User: The target is the CRISPR-associated endoribonuclease Cas2 from Methanomicrobiales: MFVWVAYDISDNNLRTRIADHCKDLGLVRFQKSIFLGESDRATLQMLASLIRREMEEDASGEEDSVAIGTLCGSCQKSLITLGKPVDGSKYRRRPFVIIG

The starting nanobody, numbered sequentially, is: QVQLQESGGGLVQAGGSLRLSCAASGRTFSTKLYGWFRQAPGKEREFVAAILAKSGRTNYADSVKGRFTISRDNAKNTVYLQMNSLKPEDTAVYYCAALATTSGGRRQLYWGQGTQVTVSS

Backbone model:
Amino acid sequence: MFVWVAYDISDNNLRTRIADHCKDLGLVRFQKSIFLGESDRATLQMLASLIRREMEEDASGEEDSVAIGTLCGSCQKSLITLGKPVDGSKYRRRPFVIIG
Amino acid sequence: QVQLQESGGGLVQAGGSLRLSCAASGRTFSTKLYGWFRQAPGKEREFVAAILAKSGRTNYADSVKGRFTISRDNAKNTVYLQMNSLKPEDTAVYYCAALATTSGGRRQLYWGQGTQVTVSS
Repeated sequence: MFVWVAYDISDNNLRTRIADHCKDLGLVRFQKSIFLGESDRATLQMLASLIRREMEEDASGEEDSVAIGTLCGSCQKSLITLGKPVDGSKYRRRPFVIIG
Repeated sequence: QVQLQESGGGLVQAGGSLRLSCAASGRTFSTKLYGWFRQAPGKEREFVAAILAKSGRTNYADSVKGRFTISRDNAKNTVYLQMNSLKPEDTAVYYCAALATTSGGRRQLYWGQGTQVTVSS
């Protein structure tokens, strides 16, 4: 089972803490504000609880959002990615997938 | 690098209470958080509670909020789960976990061996 997290957070410190939770729990940065990784339901539940608490205790903006979901292993193969590979410490790795 | 040993499990009547303990040893200074998880027979392991090592902030699964309390004794490197108002659906093996940095600098969850909690009606 794959877990993904996508966030749109205006505050730099809050955004960093959310990203750190994702990294700590084994997810890898997929895009600038998207994490993805193989995980399980218990770890998903813990990650969601940690992120919820961060947003509740920090003065998150009205436009801030976080979405957390799952992907089956075979469903990941259908992802289409476009553009150049990004080399940099901010983006650990982006799957380069061509479908069709 | 972090070793965890749970204790305090057992058989208890519905409505009763138990207190679980988790003694942490080894390289505990790099631990970011401690948590409790549980697994009932035939079910996936699920999150119960977590406590951040620095701030002491706590987090709970919705199914246990108001009934369970996670706490930590920093002097003893021991994490507790106080379980009140126990229900038969709380029956599970309870696992202590620690999120800590490995010698290679990577963060990893370390797991205890588990302790059985059985709640009878």

Expert: All structures and binding outcomes here are computed, not measured.

User: Are L33F, L52V, R57D and L99G together expected to increase affinity?

Expert: No, a decrease is expected. The binder's Leu33, Leu52 and Leu99 originally touch the target's Leu50 or Asp24, while its Arg57 forms salt bridges with Glu54 and Glu57. An aspartate could repel those glutamates, but the variant has no reliable pose, and no mutation can be singled out.

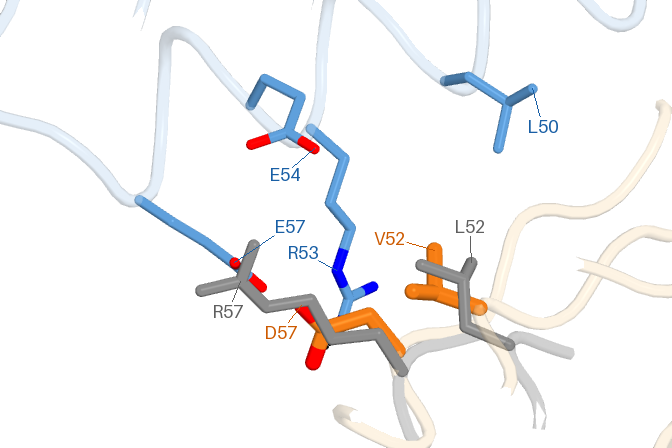
R57D and L52V near target Leu50, Glu54 and Glu57, with old side chains gray, new ones orange and target residues blue. These views use one predicted model apiece and draw its polar contacts as dashes; only those that persist from model to model count as bonds in the text.

User: Would N59K with R107S make a stronger or weaker candidate?

Expert: Much weaker, the predictions suggest. Asn59 in CDR2 hydrogen-bonds to target Ser49, and Arg107 in CDR3 pairs with target Asp24. Replacing both may remove useful polar anchors, though the variant cannot be placed with confidence.

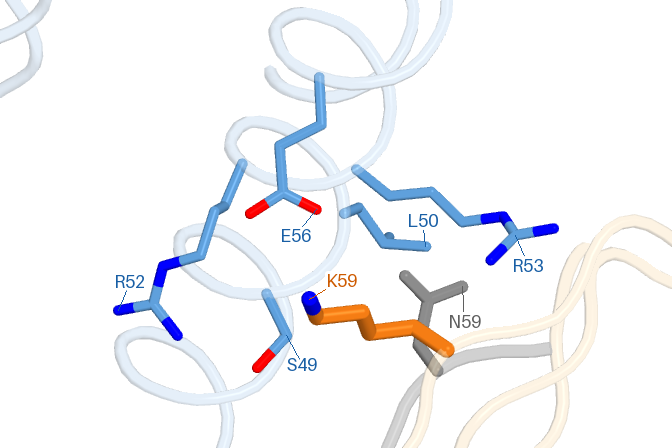
N59K beside target Ser49, Leu50 and Arg53.

User: Do R57K, L99I, R107F and L109M improve complementarity?

Expert: No, predicted binding worsens sharply, with no dependable pose. Lysine keeps position 57 positive, but phenylalanine cannot reproduce the salt bridge to target Asp24. The leucines against target Asp24 and Met46 also change, so the cause is unresolved.

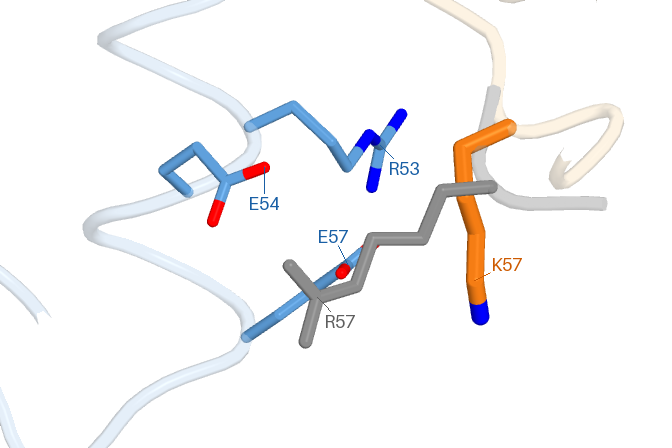
R57K near target Arg53, Glu54 and Glu57.

User: Do R57K, N59K, R107A and L109F represent an improvement?

Expert: No, a large predicted regression, again without a trustworthy pose. Binder residues meeting the target's Glu57, Ser49, Asp24 and Met46 all change at once. Lysine 59 might sit poorly near target Arg53, but that is conjecture.

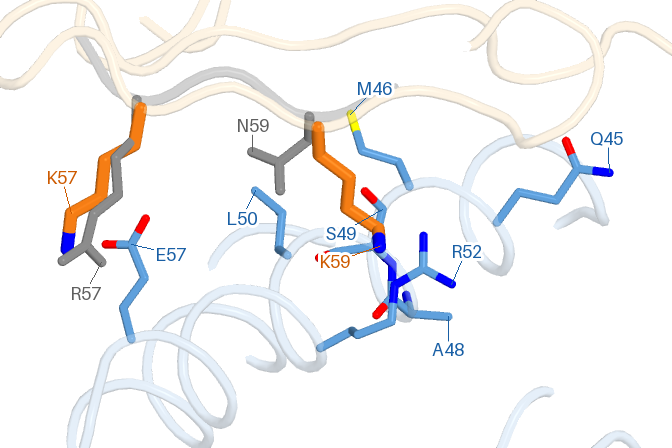
N59K and R57K around target Ser49, Leu50 and Glu57.

User: Is L33V a gain or a loss?

Expert: A wash, by the predictions. Leu33 in CDR1 rests on target Leu50, whereas the shorter valine only grazes Leu25 and Met46. The binder shifts and its Leu52 takes up the Leu50 contact, perhaps compensating.

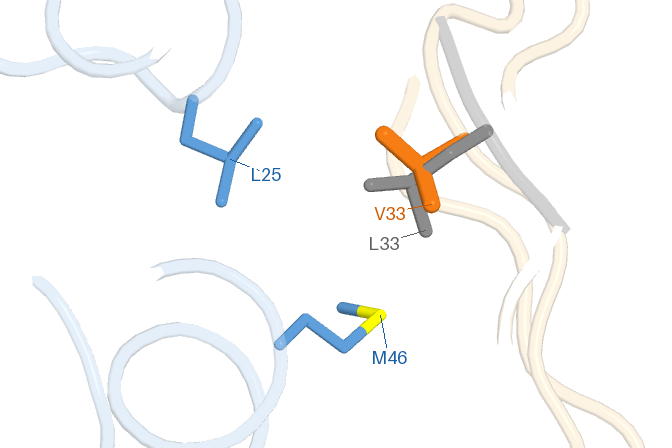
L33V near target Leu25 and Met46.

User: Is L33I a weaker or stronger partner?

Expert: Neither, as modelled. Isoleucine trades target Leu50 for Leu25 and Met46 in a shifted pose, and binder Arg107 swaps its Asp24 salt bridge for a hydrogen bond to that residue's backbone. Position 33 seems to tolerate different aliphatic shapes. The starting design remains the running best.

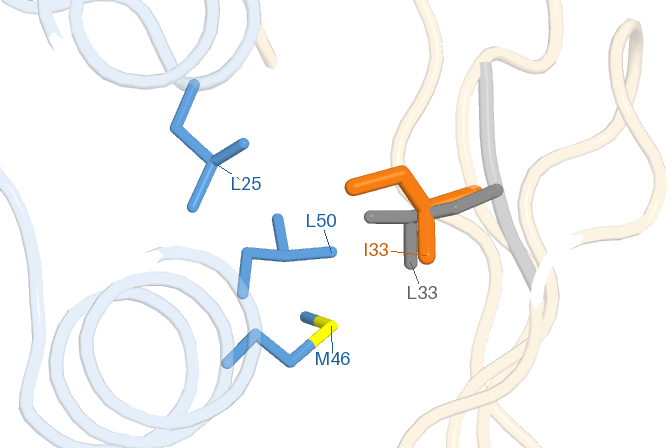
L33I among target Leu25, Met46 and Leu50.

User: Is L99V expected to increase affinity?

Expert: Yes, an increase is expected, and it becomes the running best. Valine keeps this CDR3 position against target Asp24. Binder Lys32 now reaches Asp24 too, and Leu52 meets target His21, although Leu109 leaves target Met46. The shorter side chain may let neighboring loops settle closer.

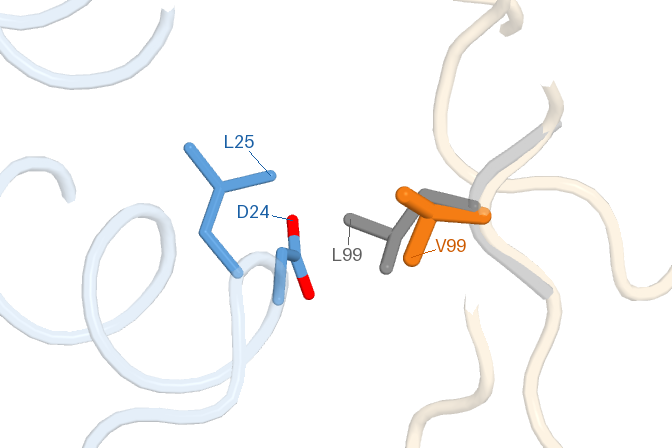
L99V beside target Asp24 and Leu25.

User: Would adding L33F make a stronger or weaker candidate?

Expert: Weaker, the predictions suggest. Leu33 now lies against target Met46, and phenylalanine touches both Met46 and Leu25. The contacts do not explain the decline, though a rigid ring may fit less comfortably.

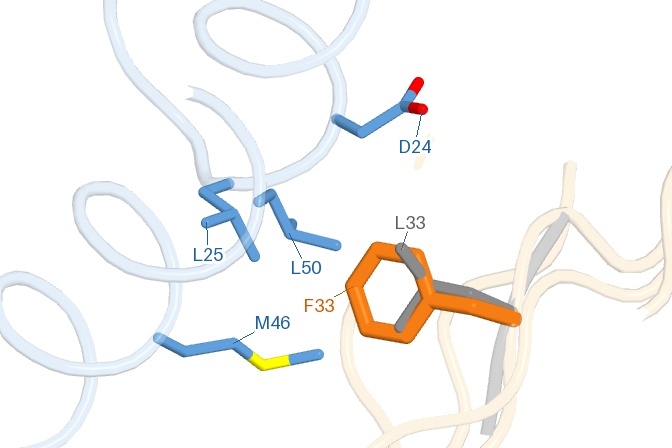
L33F near target Leu25 and Met46.

User: Does N59Q improve complementarity?

Expert: No, predicted binding worsens. Asn59 nestles against the target's Ser49, Leu50 and Arg53. Glutamine hydrogen-bonds to Ser49 but loses Leu50, and the salt bridge from binder Asp62 to target Arg52 disappears. The longer amide may disturb the fit along this helix.

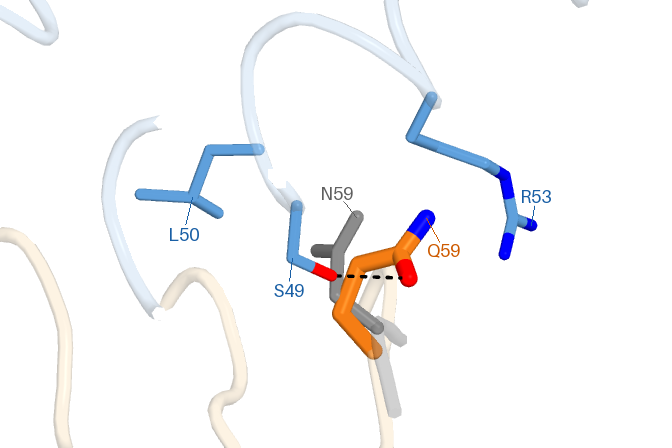
N59Q beside target Ser49, Leu50 and Arg53.

User: Does T58Q represent an improvement?

Expert: Yes, a predicted improvement, and it is carried forward. Both residues hydrogen-bond to target Arg53 through the CDR2 backbone. Binder Glu44 gains a salt bridge with target Arg41 while binder Arg57 loses one with Glu57, so the contacts offer no clear explanation.

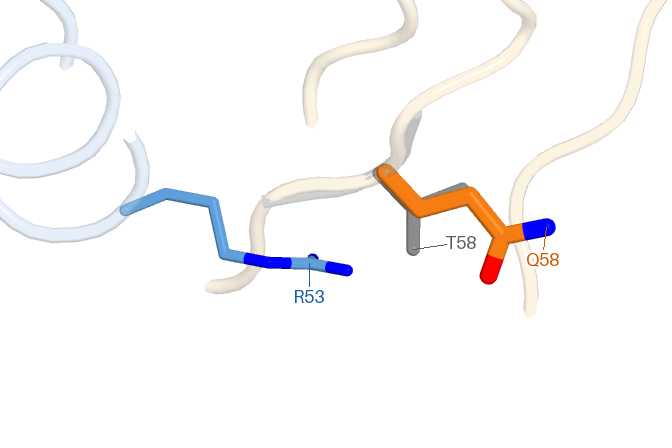
T58Q next to target Arg53.

User: Is Q58S with T101I a gain or a loss?

Expert: A predicted gain, giving a new running best. Serine preserves the backbone bond to target Arg53. Thr101 in CDR3 had no lasting contact, while isoleucine brushes the target's Asp24, Leu25 and Gly26. The pose shifts, bringing binder Leu33 onto target Leu25, and binder Ala50 and Leu52 onto target Leu50. This hydrophobic burial may outweigh the polar contacts lost in the framework, but neither mutation can be credited alone.

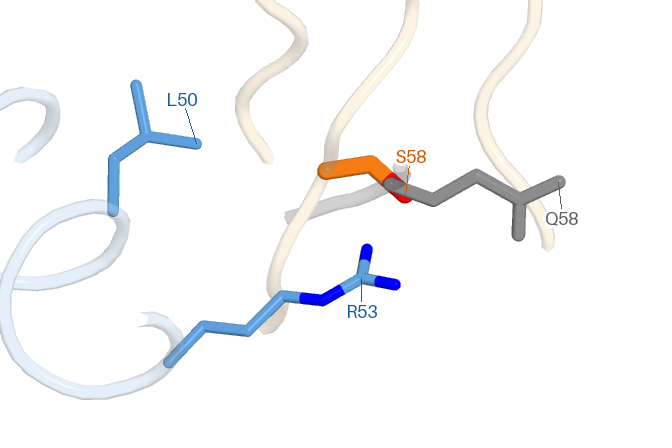
Q58S near target Leu50 and Arg53.

User: Is L52V a weaker or stronger partner?

Expert: Neither, as modelled, so Leu52 stays. Valine maintains CDR2's contact with target Leu50, which binder Leu33 now also reaches. Either aliphatic residue seems sufficient here.

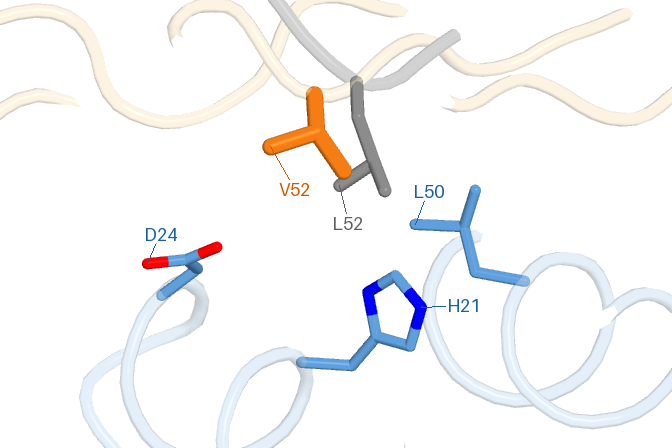
L52V beside target Leu50 and His21.

User: Is R106E expected to increase affinity?

Expert: No change is expected, and it is not kept. Arg106 in CDR3 only skims target Arg94, and glutamate finds no lasting partner. Reversing the charge probably matters little at such a peripheral position.

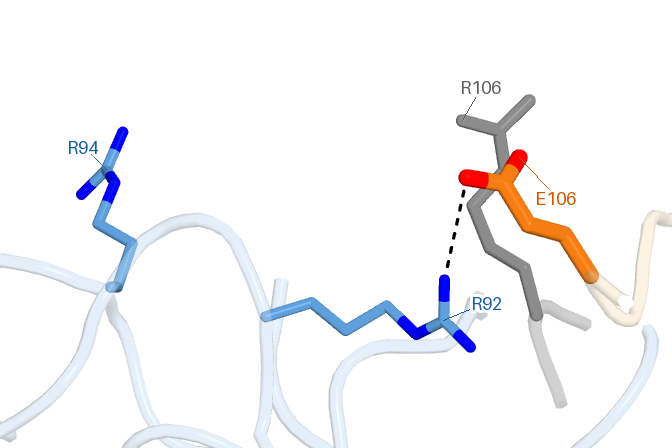
R106E near target Arg92 and Arg94.

User: Would L33W with L109V make a stronger or weaker candidate?

Expert: Far weaker, the predictions suggest. Tryptophan keeps target Met46 but exchanges Leu25 for Asp24, while valine loses the contact Leu109 now makes with target Asp40. The binder shifts, its Ala50 leaving target Leu50 and its Asn59 losing a hydrogen bond to the Ser49 backbone. Bulk at 33 is a plausible cause, but L109V may contribute.

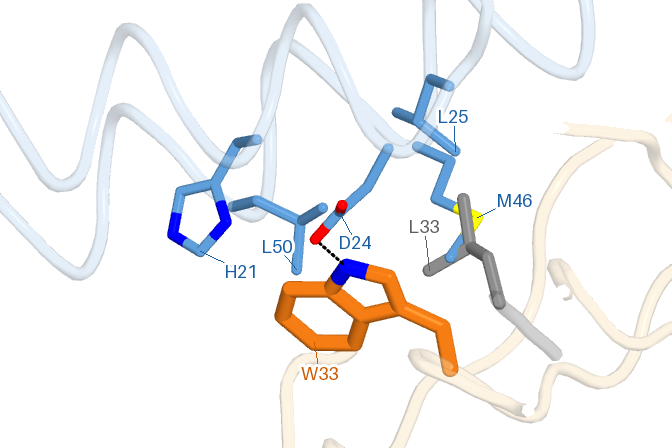
L33W among target Asp24, Leu25 and Met46.

User: Do K54R, T102D, R106E and R107Q improve complementarity?

Expert: Yes, predicted binding improves, and all four join the running best. Positions 54 and 102 have no lasting target contact before or after, and Glu106 lies near the like-charged target Glu38. By now Arg107 forms a salt bridge with target Asp40 and hydrogen-bonds to Thr43 and the Glu38 backbone. Glutamine instead bonds to Ser39 and the Leu25 backbone, while binder Val99 moves from Leu25 to Thr43. A compact amide may suit this polar patch, though its effect is not isolated.

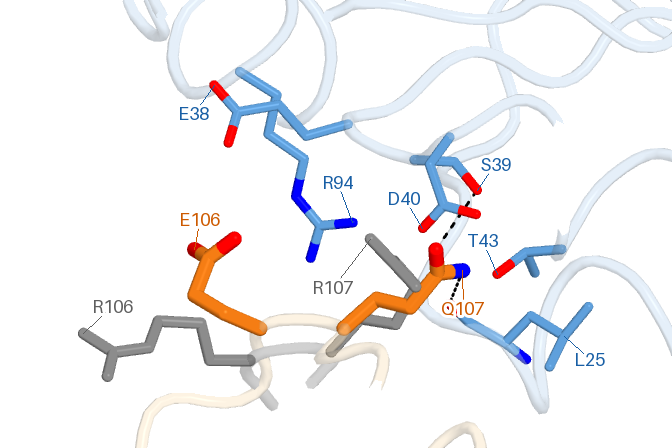
R107Q and R106E around target Leu25, Glu38, Ser39 and Thr43.

User: Does G35L represent an improvement?

Expert: No, a large predicted regression, with no credible pose. Gly35, at the end of CDR1, lies just within reach of target Met46. Leucine probably fills space that the methionine or the nanobody's own fold needs.

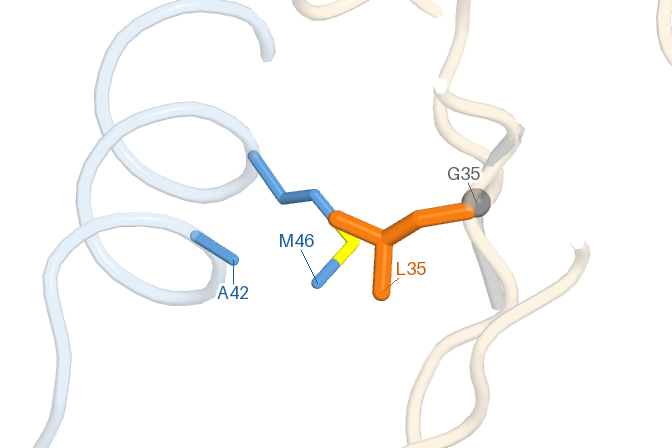
G35L near target Ala42 and Met46.

User: Are V99I, I101G, Q107L and L109Y a gain or a loss?

Expert: A large predicted loss. Residue 99 moves from target Thr43 to Leu25, glycine gives up Ile101's contact with Leu25, and Leu107 touches Asp24 without glutamine's hydrogen bonds. Tyr109 leaves target Asp40 for Thr43, Phe96 and the Val97 backbone. In the shifted pose, binder Leu33 loses target Leu25, and binder Ala50 and Leu52 lose target Leu50. The new contacts apparently cannot make up for these.

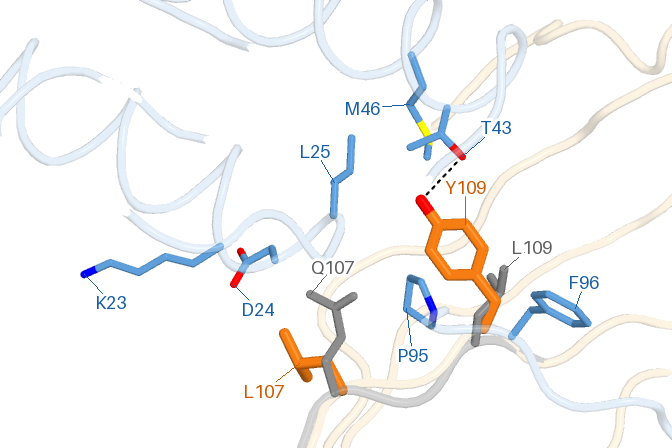
L109Y and Q107L near target Asp24, Thr43 and Phe96.

User: Which design is best overall?

Expert: The one from the round introducing K54R, T102D, R106E and R107Q, which also carries L99V, T58S and T101I. It is predicted to bind far better than the start, with a confidently modelled interface: QVQLQESGGGLVQAGGSLRLSCAASGRTFSTKLYGWFRQAPGKEREFVAAILARSGRSNYADSVKGRFTISRDNAKNTVYLQMNSLKPEDTAVYYCAAVAIDSGGEQQLYWGQGTQVTVSS

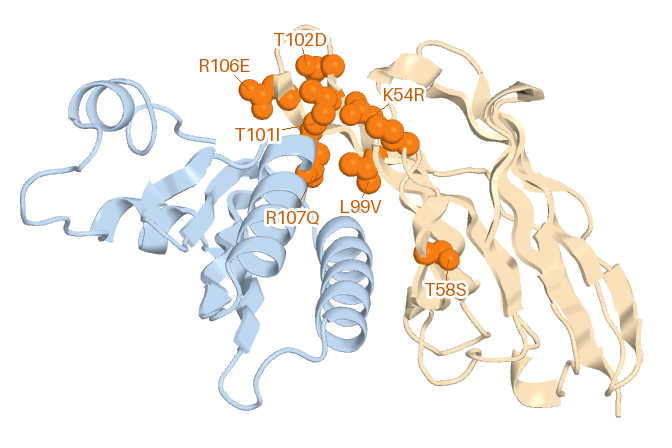
The final complex, with the target pale blue, the binder pale orange and side chains differing from the start as orange spheres.

User: What does this target want from a binder?

Expert: The predictions favor hydrophobic cover for the target's Leu25, Ala42, Met46 and Leu50. Framework aromatics Phe37, Phe47 and Trp111, never varied here, meet the helix carrying Ala42 and Met46. Modest aliphatic residues do the rest: Leu33 and Ile101 against target Leu25, Ala50 and leucine or valine at 52 against target Leu50, and Val99 against target Thr43.

Around this core, the favored design keeps polar partners: Asn59 for target Ser49, the backbone at 58 for Arg53, Arg57 for Glu57, Asp62 for Arg52, and Gln107 for Ser39 and the Leu25 backbone. Charge at binder position 106 seems to matter little.

The predictions argue against aromatics at 33, leucine in place of Gly35 and longer side chains at 59. Combinations that replace Arg57 or Leu109, or strip the polar contacts from CDR3, also fare poorly, though the individual causes remain uncertain.